# Mutating a nanobody against a secretion system sorting domain

The target is a secretion system C-terminal sorting domain-containing protein from the Bacteroidota/Chlorobiota group, and the binder is a 122-residue nanobody.

Target sequence: MIRLLIFVLFFISNSVFSQESEDKTSFELYPNPASEYINLKFSTNLSLDNHKISIHSLIGNQINFNKENLSDSEIRIYLDEFNNGYYFLIIDNLLLDKRKIIKFSKN

Starting nanobody: EVQLVESGGGVVQPGGSLRLSCAASGFTSTPDYMYWYRQAAGIERELIASISSGGSTSYVDSVKGRFTISRDNSENTMYLQMNSLRAEDTGLYYCAALERDRRRPNYYNFYWGQGTLVTVSS

Predicted starting complex, target first:
């Protein structure tokens, strides 16, 4: 009886240790530097509904933008209303509460 | 393992002051940027202040003149001096840091702290 309970507790503890919370989606932003647009391509065919995309200046000001879905795994962001300079593209994974950031420049 | 640990939160009356600290560890290089965010109940986290590794600062209008962000790169510590506190400053305050990825140029890893609670009540 006691030995069985010890085994059950051991398995429960090990199961918790084997879980991962890493965001395995990779992202590619191109061109960089950019002039008219950037494309954001996902490594998997995950829905954009799982991620929130935003753009900030280097000091944190949020910049509004127009976008177009090129496919389920690629978007185009138009830069025609952006000033020349550097920006952060911010990708928030809404399921994992994880954030990735890609720096790009507009010439 | 990267860790950000906030401290200094508490209960204070309107007009009071608090000083928050964020101890950073596990970074392989000095983070390019560090941030303070706050989160009121039922609202998304709001960026309130930023500081670069070179000491350049930025603030949202609602805290300008009342809050001062600073950092000590040699100790990997960031501070937020909060003066003239108001009821609307109540919330969970998060430290955050932006570290350049070693392998991929222009890619960054973003890290959150666990938060410290600030309550401003009369």
């Amino acid at each position: 009886m006691i030995r069985l309970l010890i085994f059950v507790l051991f398995f429960i503890s090990n199961s918790v240790f084997s879980q991962e919370s890493e965001d395995k989606t990779s992202f590619e932003l191109y061109p960089n530097p950019a002039s008219e647009y950037i494309n954001l391509k996902f490594s998997t065919n995950l829905s954009l509904d799982n991620h929130k995309i935003s753009i900030h200046s280097l000091i944190g000001n949020q910049i509004n933008f127009n976008k177009e879905n090129l496919s389920d795994s690629e978007i185009r962001i138009y830069l025609d209303e952006f000033n020349n300079g550097y920006y952060f593209l911010i990708i928030d994974n809404l399921l994992l509460d994880k954030r990735k950031i890609i720096k790009f420049s507009k010439n | 393992e990267v860790q950000l640990v906030e401290s200094g939160g508490g209960v204070v009356q309107p007009g009071g002051s608090l000083r928050l600290s964020c101890a950073a560890s596990g970074f392989t290089s000095t983070p390019d940027y560090m941030y303070w965010y706050r989160q009121a109940a039922g609202i998304e986290r709001e960026l309130i202040a930023s500081i670069s590794s070179g000491g350049s600062t930025s603030y949202v209008d609602s805290v300008k003149g009342r809050f001062t962000i600073s950092r000590d790169n040699s100790e990997n510590t960031m501070y937020l001096q909060m003066n003239s506190l108001r009821a609307e400053d109540t919330g969970l305050y998060y430290c955050a840091a932006l570290e350049r990825d070693r392998r991929r140029p222009n890619y960054y890893n973003f890290y959150w702290g666990q938060g410290t609670l600030v309550t401003v009540s009369s």

## The site

The site combines strand residues (target F27, F88 and R99 to K103) with loop residues (target N32 and L58 to N61). The stretch from target R99 to K103 mixes two kinds of chemistry, with three positive side chains around two isoleucines. The nanobody's CDR3 loop lies along it.

Numbering is sequential along each chain and follows no antibody scheme. Residues not labelled as the target's belong to the binder. Each trial mutates the best design so far, called the parent. All structures, and the effect of every mutation, are computed predictions rather than measurements.

## Trial 1: Y107L

Y107, in CDR3, hydrogen bonds to the backbone of target F27 and rests against target I102. With Y107L, predicted binding falls sharply.

Leucine only grazes target K100, I101 and I102, the binder shifts, and N106 stops packing against target K103. A shorter, branched side chain probably cannot cover the surface that a flat ring does. The parent is kept.

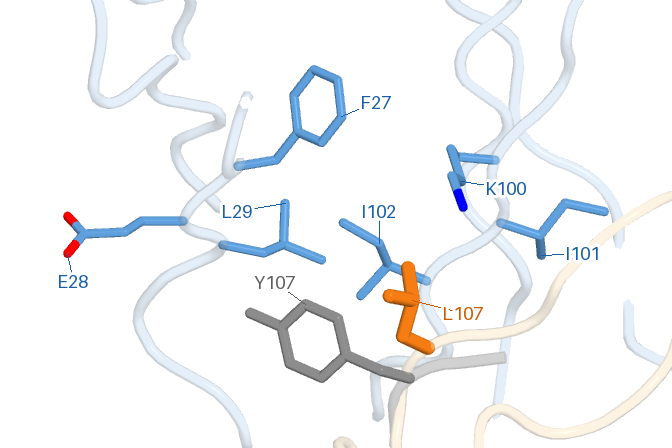
Y107L near target F27, K100 and I102, with the old side chain gray, the new one orange and target residues blue. Dashes in these pictures mark polar contacts in a single prediction; only those that persist from model to model count as bonds in the text.

## Trial 2: S58Y

S58, in CDR2, makes only glancing contact with target I59. In the modelled complex, the S58Y variant binds more favorably than the parent.

Tyrosine lies against target I59 and hydrogen bonds to target N61. The larger side chain likely buries hydrophobic surface that serine leaves exposed. S58Y is carried forward.

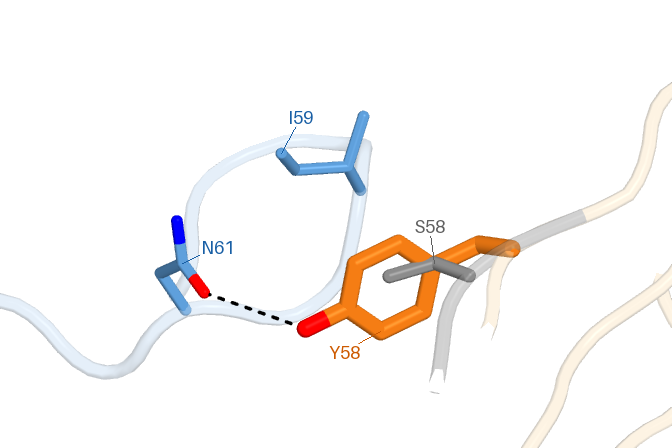
S58Y beside target I59 and N61.

## Trial 3: F110A

F110, in CDR3, packs against target R99 and I101 and shares a backbone hydrogen bond with that arginine. With F110A installed, the nanobody is expected to be an inferior binder.

Alanine retains only a faint contact with target I101. The binder shifts: Y33 gains a hydrogen bond to target K103, L98 leaves target I101, and R104 approaches the likewise positive target K100. A methyl group seems too small to replace the lost contacts, and the parent stays.

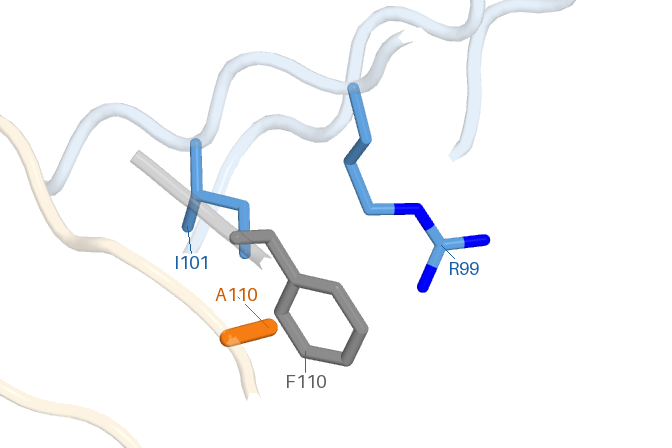
F110A beside target R99 and I101.

## Trial 4: Y108I

Y108, in CDR3, sits against target F88, I101 and K103, and its backbone pairs with that of target I101. The Y108I change is predicted to hurt badly.

The variant cannot be placed reliably on the target and is dropped. Isoleucine suits strands, but it probably lacks the reach to span three target side chains.

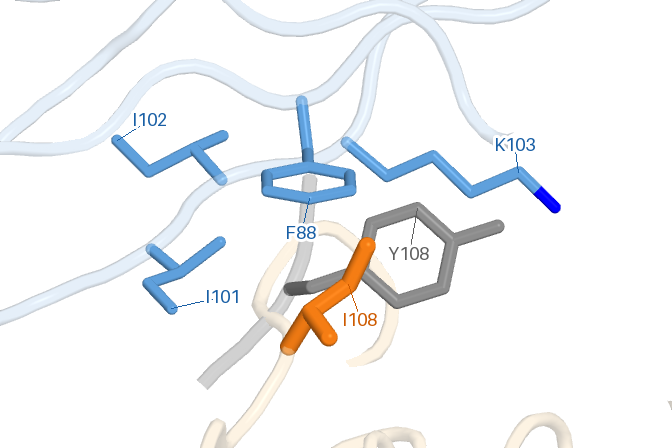
Y108I with target F88, I101 and K103.

## Trial 5: Y58F

Y58 touches target I59 and hydrogen bonds to target N61. With Y58F, predicted binding stays about level.

Phenylalanine gives up the hydrogen bond but packs against target I59 and G60. This suggests that the ring matters more here than the hydroxyl. The parent keeps Y58.

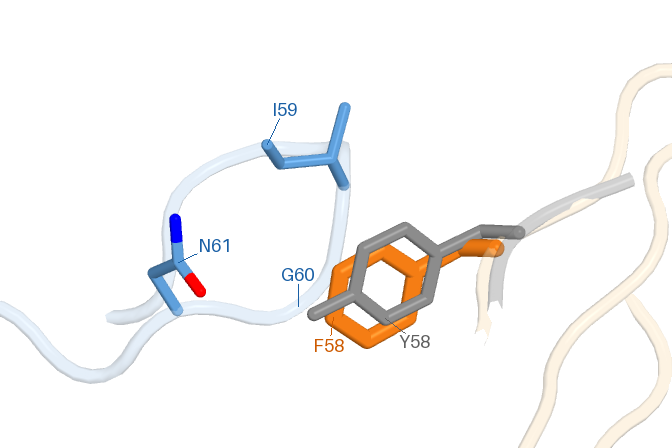
Y58F beside target I59, G60 and N61.

## Trial 6: Y58K+F110G

Y58 contacts target I59 and N61, while F110 covers target R99 and I101. In the modelled complex, this variant binds far less favorably than the parent.

No dependable binding arrangement emerges, and the pair is discarded. Two separate patches each lose a ring, and glycine may also loosen CDR3, but the share of each mutation is unknown.

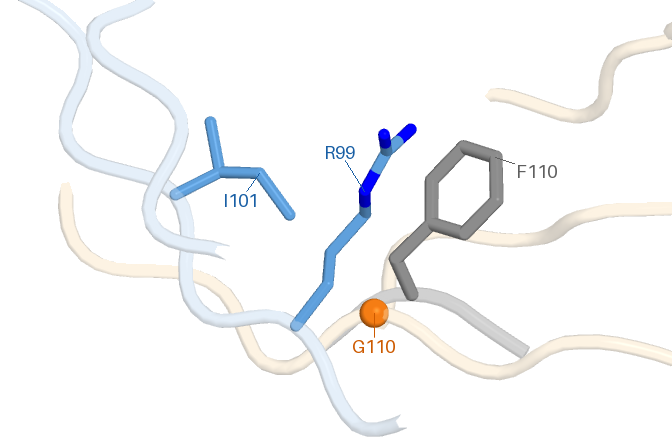
F110G with target R99 and I101.

## Trial 7: Y107F+F110E

Y107 hydrogen bonds to the backbone of target F27 and touches target I102, and F110 lies on target R99 and I101. With Y107F+F110E installed, the nanobody is expected to be a superior binder.

F107 packs against target F27, K100 and I102. E110 forms a salt bridge with target R99 while still touching target I101. The binder shifts, bringing Y33 against target L58 and letting Y35 hydrogen bond to that residue's backbone and touch target I59. L98 loses contact with target I101.

An acid plausibly suits this positive strand, although this trial alone cannot divide the credit. Both mutations are carried forward.

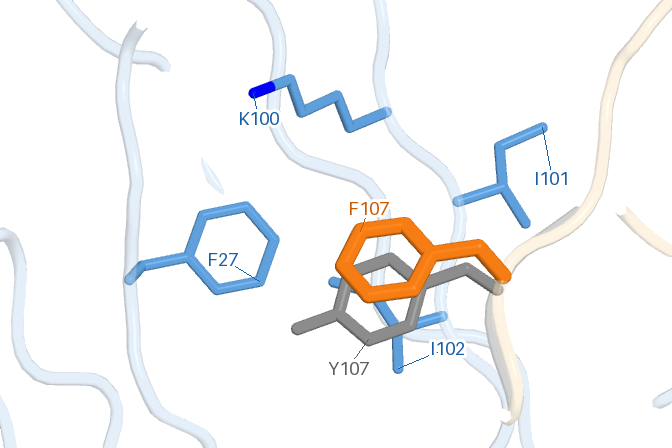
Y107F near target F27, K100 and I102, with the old binder laid onto the new pose.

## Trial 8: Y35I+E110D

Y35, in CDR1, hydrogen bonds to the backbone of target L58 and covers target I59 and G60. E110 pairs with target R99 and touches target I101. The double change is predicted to hurt greatly.

The binder shifts and I35 makes no lasting contact, whereas D110 keeps both the salt bridge and the packing. That points toward the loss of Y35, though the shorter acid may contribute. Neither mutation is kept.

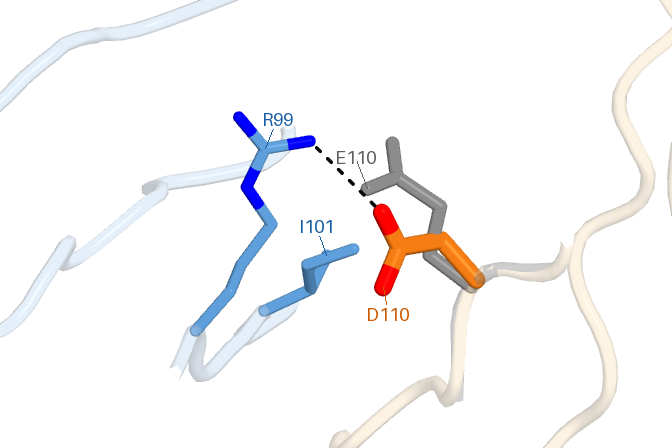
E110D beside target R99 and I101.

## Trial 9: L98V+F107Y

L98, in CDR3, rests on target F88, and F107 meets target F27, K100 and I102. With L98V+F107Y, predicted binding declines.

V98 still reaches target F88, while Y107 keeps target F27 and I102 but loses target K100. Either the smaller valine or the added hydroxyl could fit less snugly. The parent is unchanged.

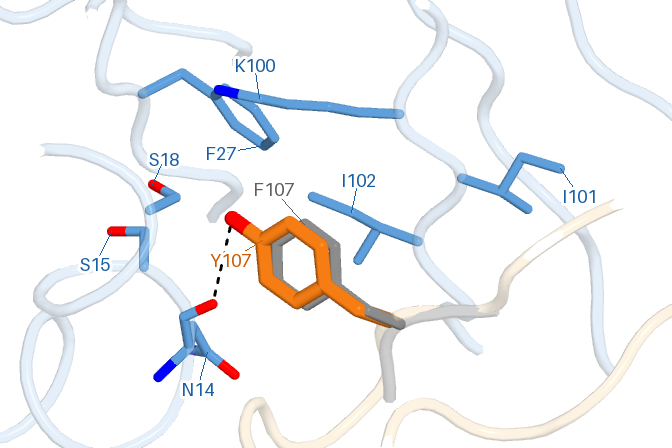
F107Y near target F27, K100 and I102, with the old binder overlaid on the new pose.

## Trial 10: Y35L+Y58F

Y35 engages the target loop from L58 to G60, and Y58 leans on target I59. In the modelled complex, this variant binds much less favorably than the parent.

F58 keeps its contact, but L35 has no stable partner. S50 also loses its hydrogen bond to the backbone of target I59, and F107 leaves target F27. Since Y58F is neutral in an earlier parent, Y35L is the likelier cause: leucine has neither the ring nor the hydroxyl. The pair is dropped.

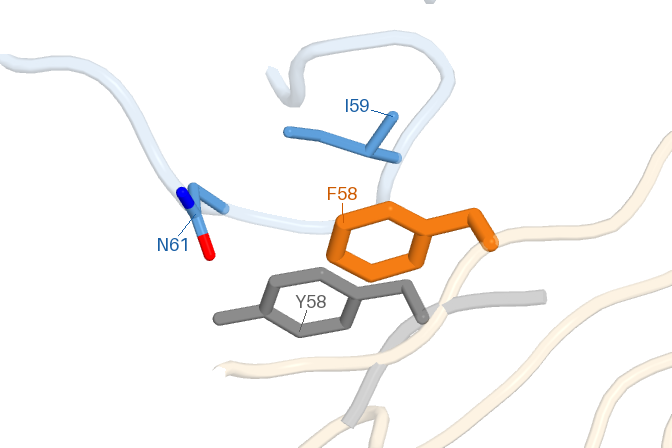
Y58F beside target I59 and N61.

## Trial 11: N106W

N106, in CDR3, packs against target K103, and their backbones share a hydrogen bond. With N106W installed, the nanobody is expected to be a weaker binder.

The backbone bond survives, but the packing does not. Tryptophan may be too bulky to settle where the small, polar asparagine sits. N106 stays.

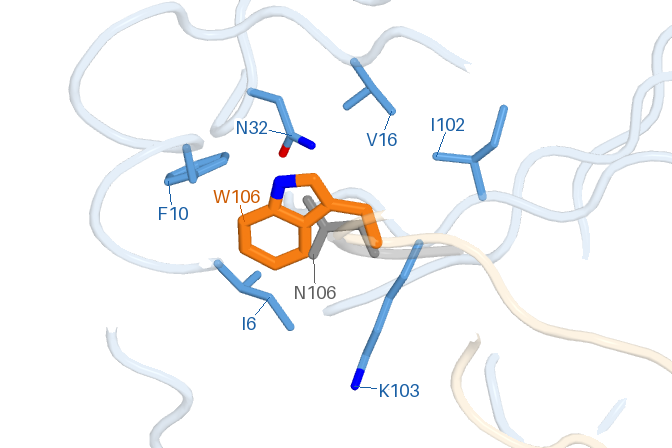
N106W near target N32, I102 and K103, with the old binder laid onto the new pose.

## Trial 12: Y33D

Y33, in CDR1, touches target L58 and F88 and hydrogen bonds to target K103. The Y33D change is predicted to hurt severely.

The variant has no reliable placement and is set aside. An acid near a lysine can look attractive, but aspartate probably sacrifices the ring's packing and puts a charge beside two hydrophobic residues.

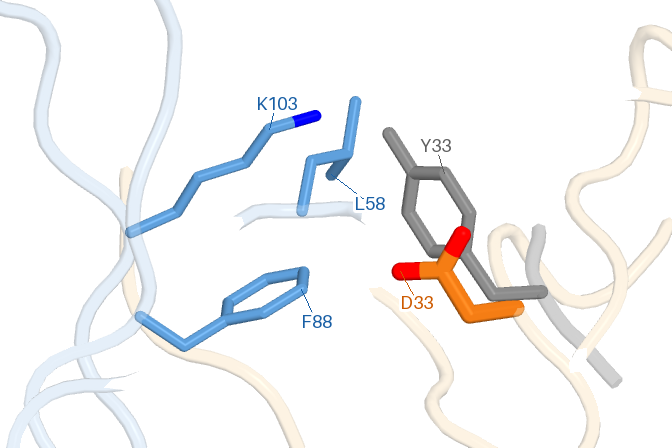
Y33D with target L58, F88 and K103.

## Trial 13: F107Y

F107 sits among target F27, K100 and I102. With F107Y alone, predicted binding is essentially unchanged.

Tyrosine packs against target K100 and I102, so either ring appears to serve, and the parent keeps F107. This reversal also clarifies two earlier pairs: F110E probably supplies the gain in trial 7, and L98V the loss in trial 9.

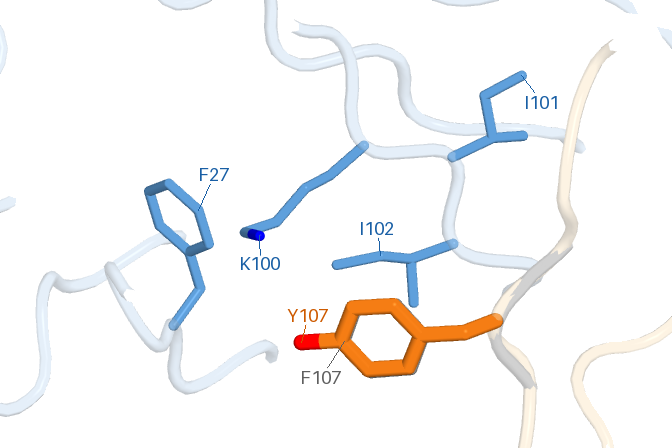
F107Y beside target F27, K100 and I102.

## Trial 14: Y35I+L98F

Y35 contacts target L58, I59 and G60, and L98 touches target F88. In the modelled complex, this variant binds far less favorably than the parent.

Its position on the target is too uncertain to read contacts from. The result fits the other replacements of Y35, although a bulkier residue at 98 could add crowding. The parent stays.

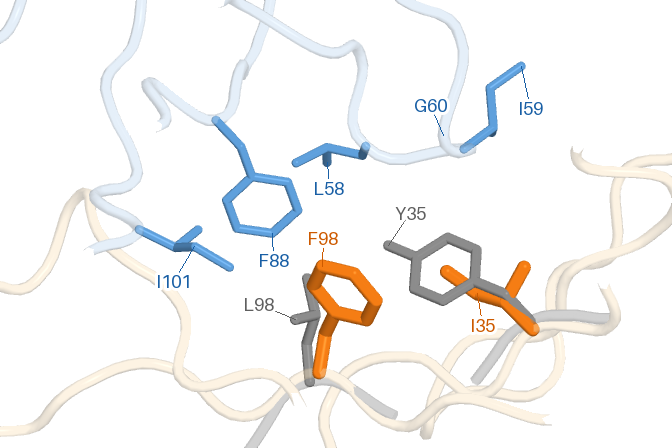
Y35I+L98F near target L58, I59, G60 and F88, with the variant laid onto the parent's pose.

## Trial 15: Y58K

Y58 rests against target I59. With Y58K installed, the nanobody is expected to be an inferior binder.

Lysine also touches target I59, so the contacts alone do not explain the loss. A flexible, charged chain may cover isoleucine less well than a ring does. Y58 is retained.

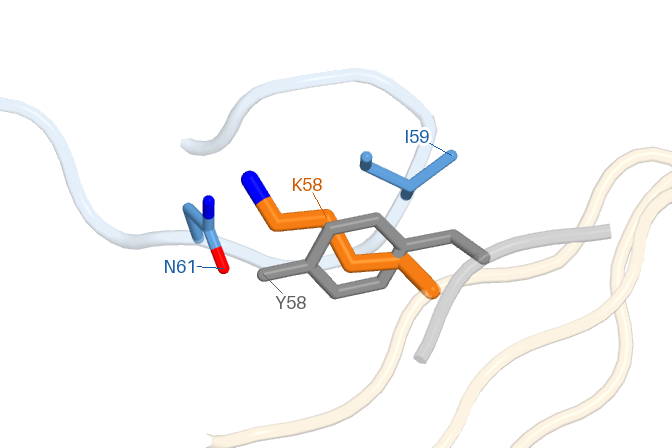
Y58K beside target I59 and N61.

## Trial 16: F107G+E110G

F107 packs against target F27, K100 and I102, while E110 engages target R99 and I101. The double change is predicted to do major harm.

The binder shifts, and each glycine merely brushes target I101. Losing the ring and the salt bridge together likely removes much of CDR3's hold and makes the loop more flexible. The variant is discarded.

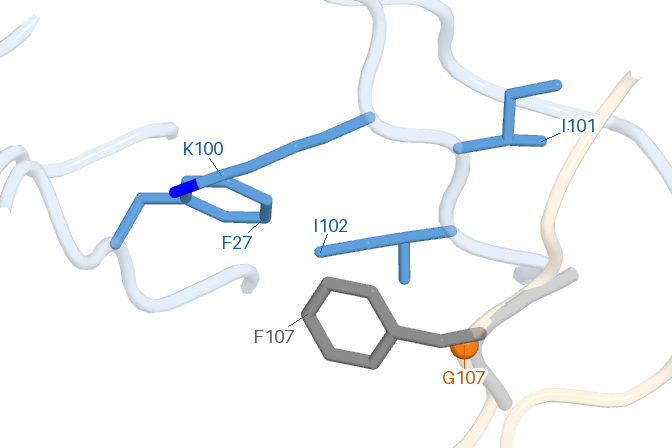
F107G beside target F27, K100, I101 and I102.

## Trial 17: Y33E+N106L

Y33 touches target L58 and F88, and both Y33 and N106 hydrogen bond to target K103. With Y33E+N106L, predicted binding drops steeply.

No trustworthy arrangement is found, and the parent stands. The resemblance to Y33D suggests that a longer acid is no substitute for the ring either, but N106L may share the blame.

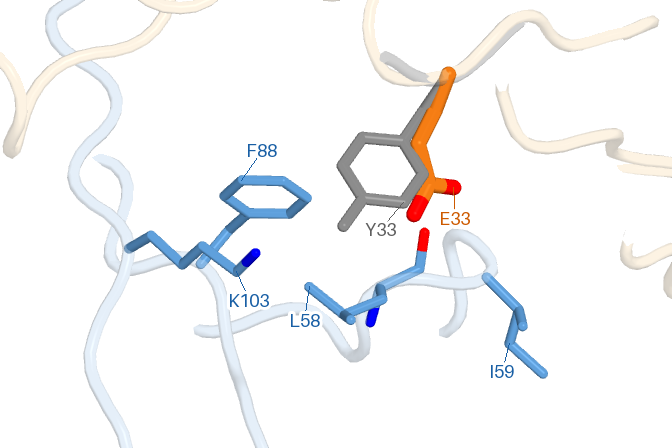
Y33E near target L58, F88 and K103, with the variant laid onto the parent's pose.

## Trial 18: Y58K+F107G

Y58 covers target I59, and F107 meets target F27, K100 and I102. This variant is computed to bind much less favorably than the parent.

It cannot be positioned with confidence and is dropped. The loss exceeds that of Y58K alone, which suggests that removing the ring at 107 adds its own cost.

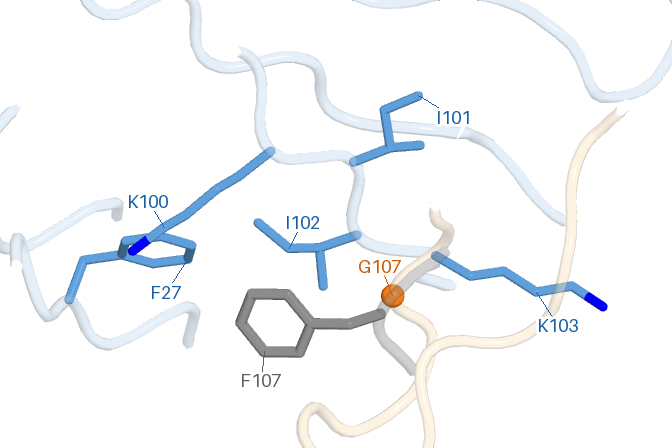
F107G near target F27, K100 and I102, with the variant overlaid on the parent's pose.

## Trial 19: Y58H+N106V

Y58 touches target I59, while N106 packs against target K103 and pairs with its backbone. The Y58H+N106V change is predicted to hurt.

H58 still meets target I59. V106 keeps the backbone bond but packs against target I102 instead of K103. The smaller, more polar ring or the altered packing could be responsible, and neither mutation is kept.

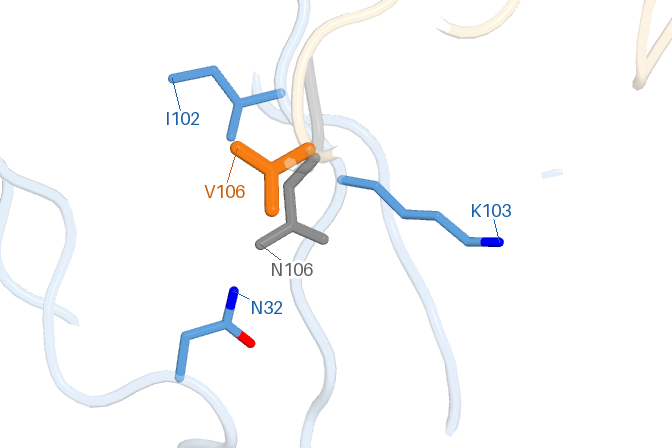
N106V beside target N32, I102 and K103.

## The resulting design

The best design is that of trial 7, carrying S58Y+Y107F+F110E. It is predicted to bind better than the starting nanobody, and its interface is modelled with moderate confidence.

Final sequence: EVQLVESGGGVVQPGGSLRLSCAASGFTSTPDYMYWYRQAAGIERELIASISSGGSTYYVDSVKGRFTISRDNSENTMYLQMNSLRAEDTGLYYCAALERDRRRPNFYNEYWGQGTLVTVSS

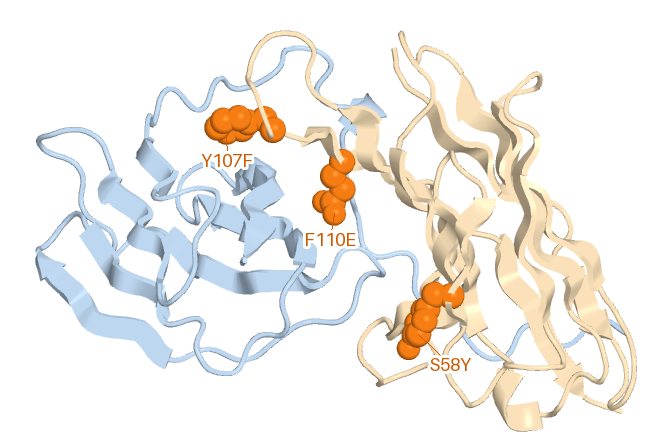
The final complex, with the target pale blue, the binder pale orange and the side chains of S58Y, Y107F and F110E as orange spheres.

## What this target wants from a binder

Along the target strand from R99 to K103, the predictions favor a CDR3 that pairs backbone to backbone through positions 106 and 108 and covers the nearby side chains with rings. That means phenylalanine or tyrosine at 107 and tyrosine at 108. They also favor asparagine at 106, leucine at 98 against target F88, and glutamate at 110 opposite target R99.

At the target loop from L58 to N61, the predictions again favor aromatic residues. Y33 spans target L58 and F88, Y35 hydrogen bonds to the loop's backbone, and either tyrosine or phenylalanine at 58 covers target I59.

They disfavor leucine at 107, isoleucine at 108, alanine at 110, lysine at 58 and tryptophan at 106. Aliphatic residues at 35 and glycines at 107 or 110 also fare poorly, although these appear only in paired mutations. Positive charge on the target does not justify an acid everywhere: one is favored at 110, where it forms a salt bridge and keeps its packing, and disfavored at 33, where it replaces a ring lying on hydrophobic surface.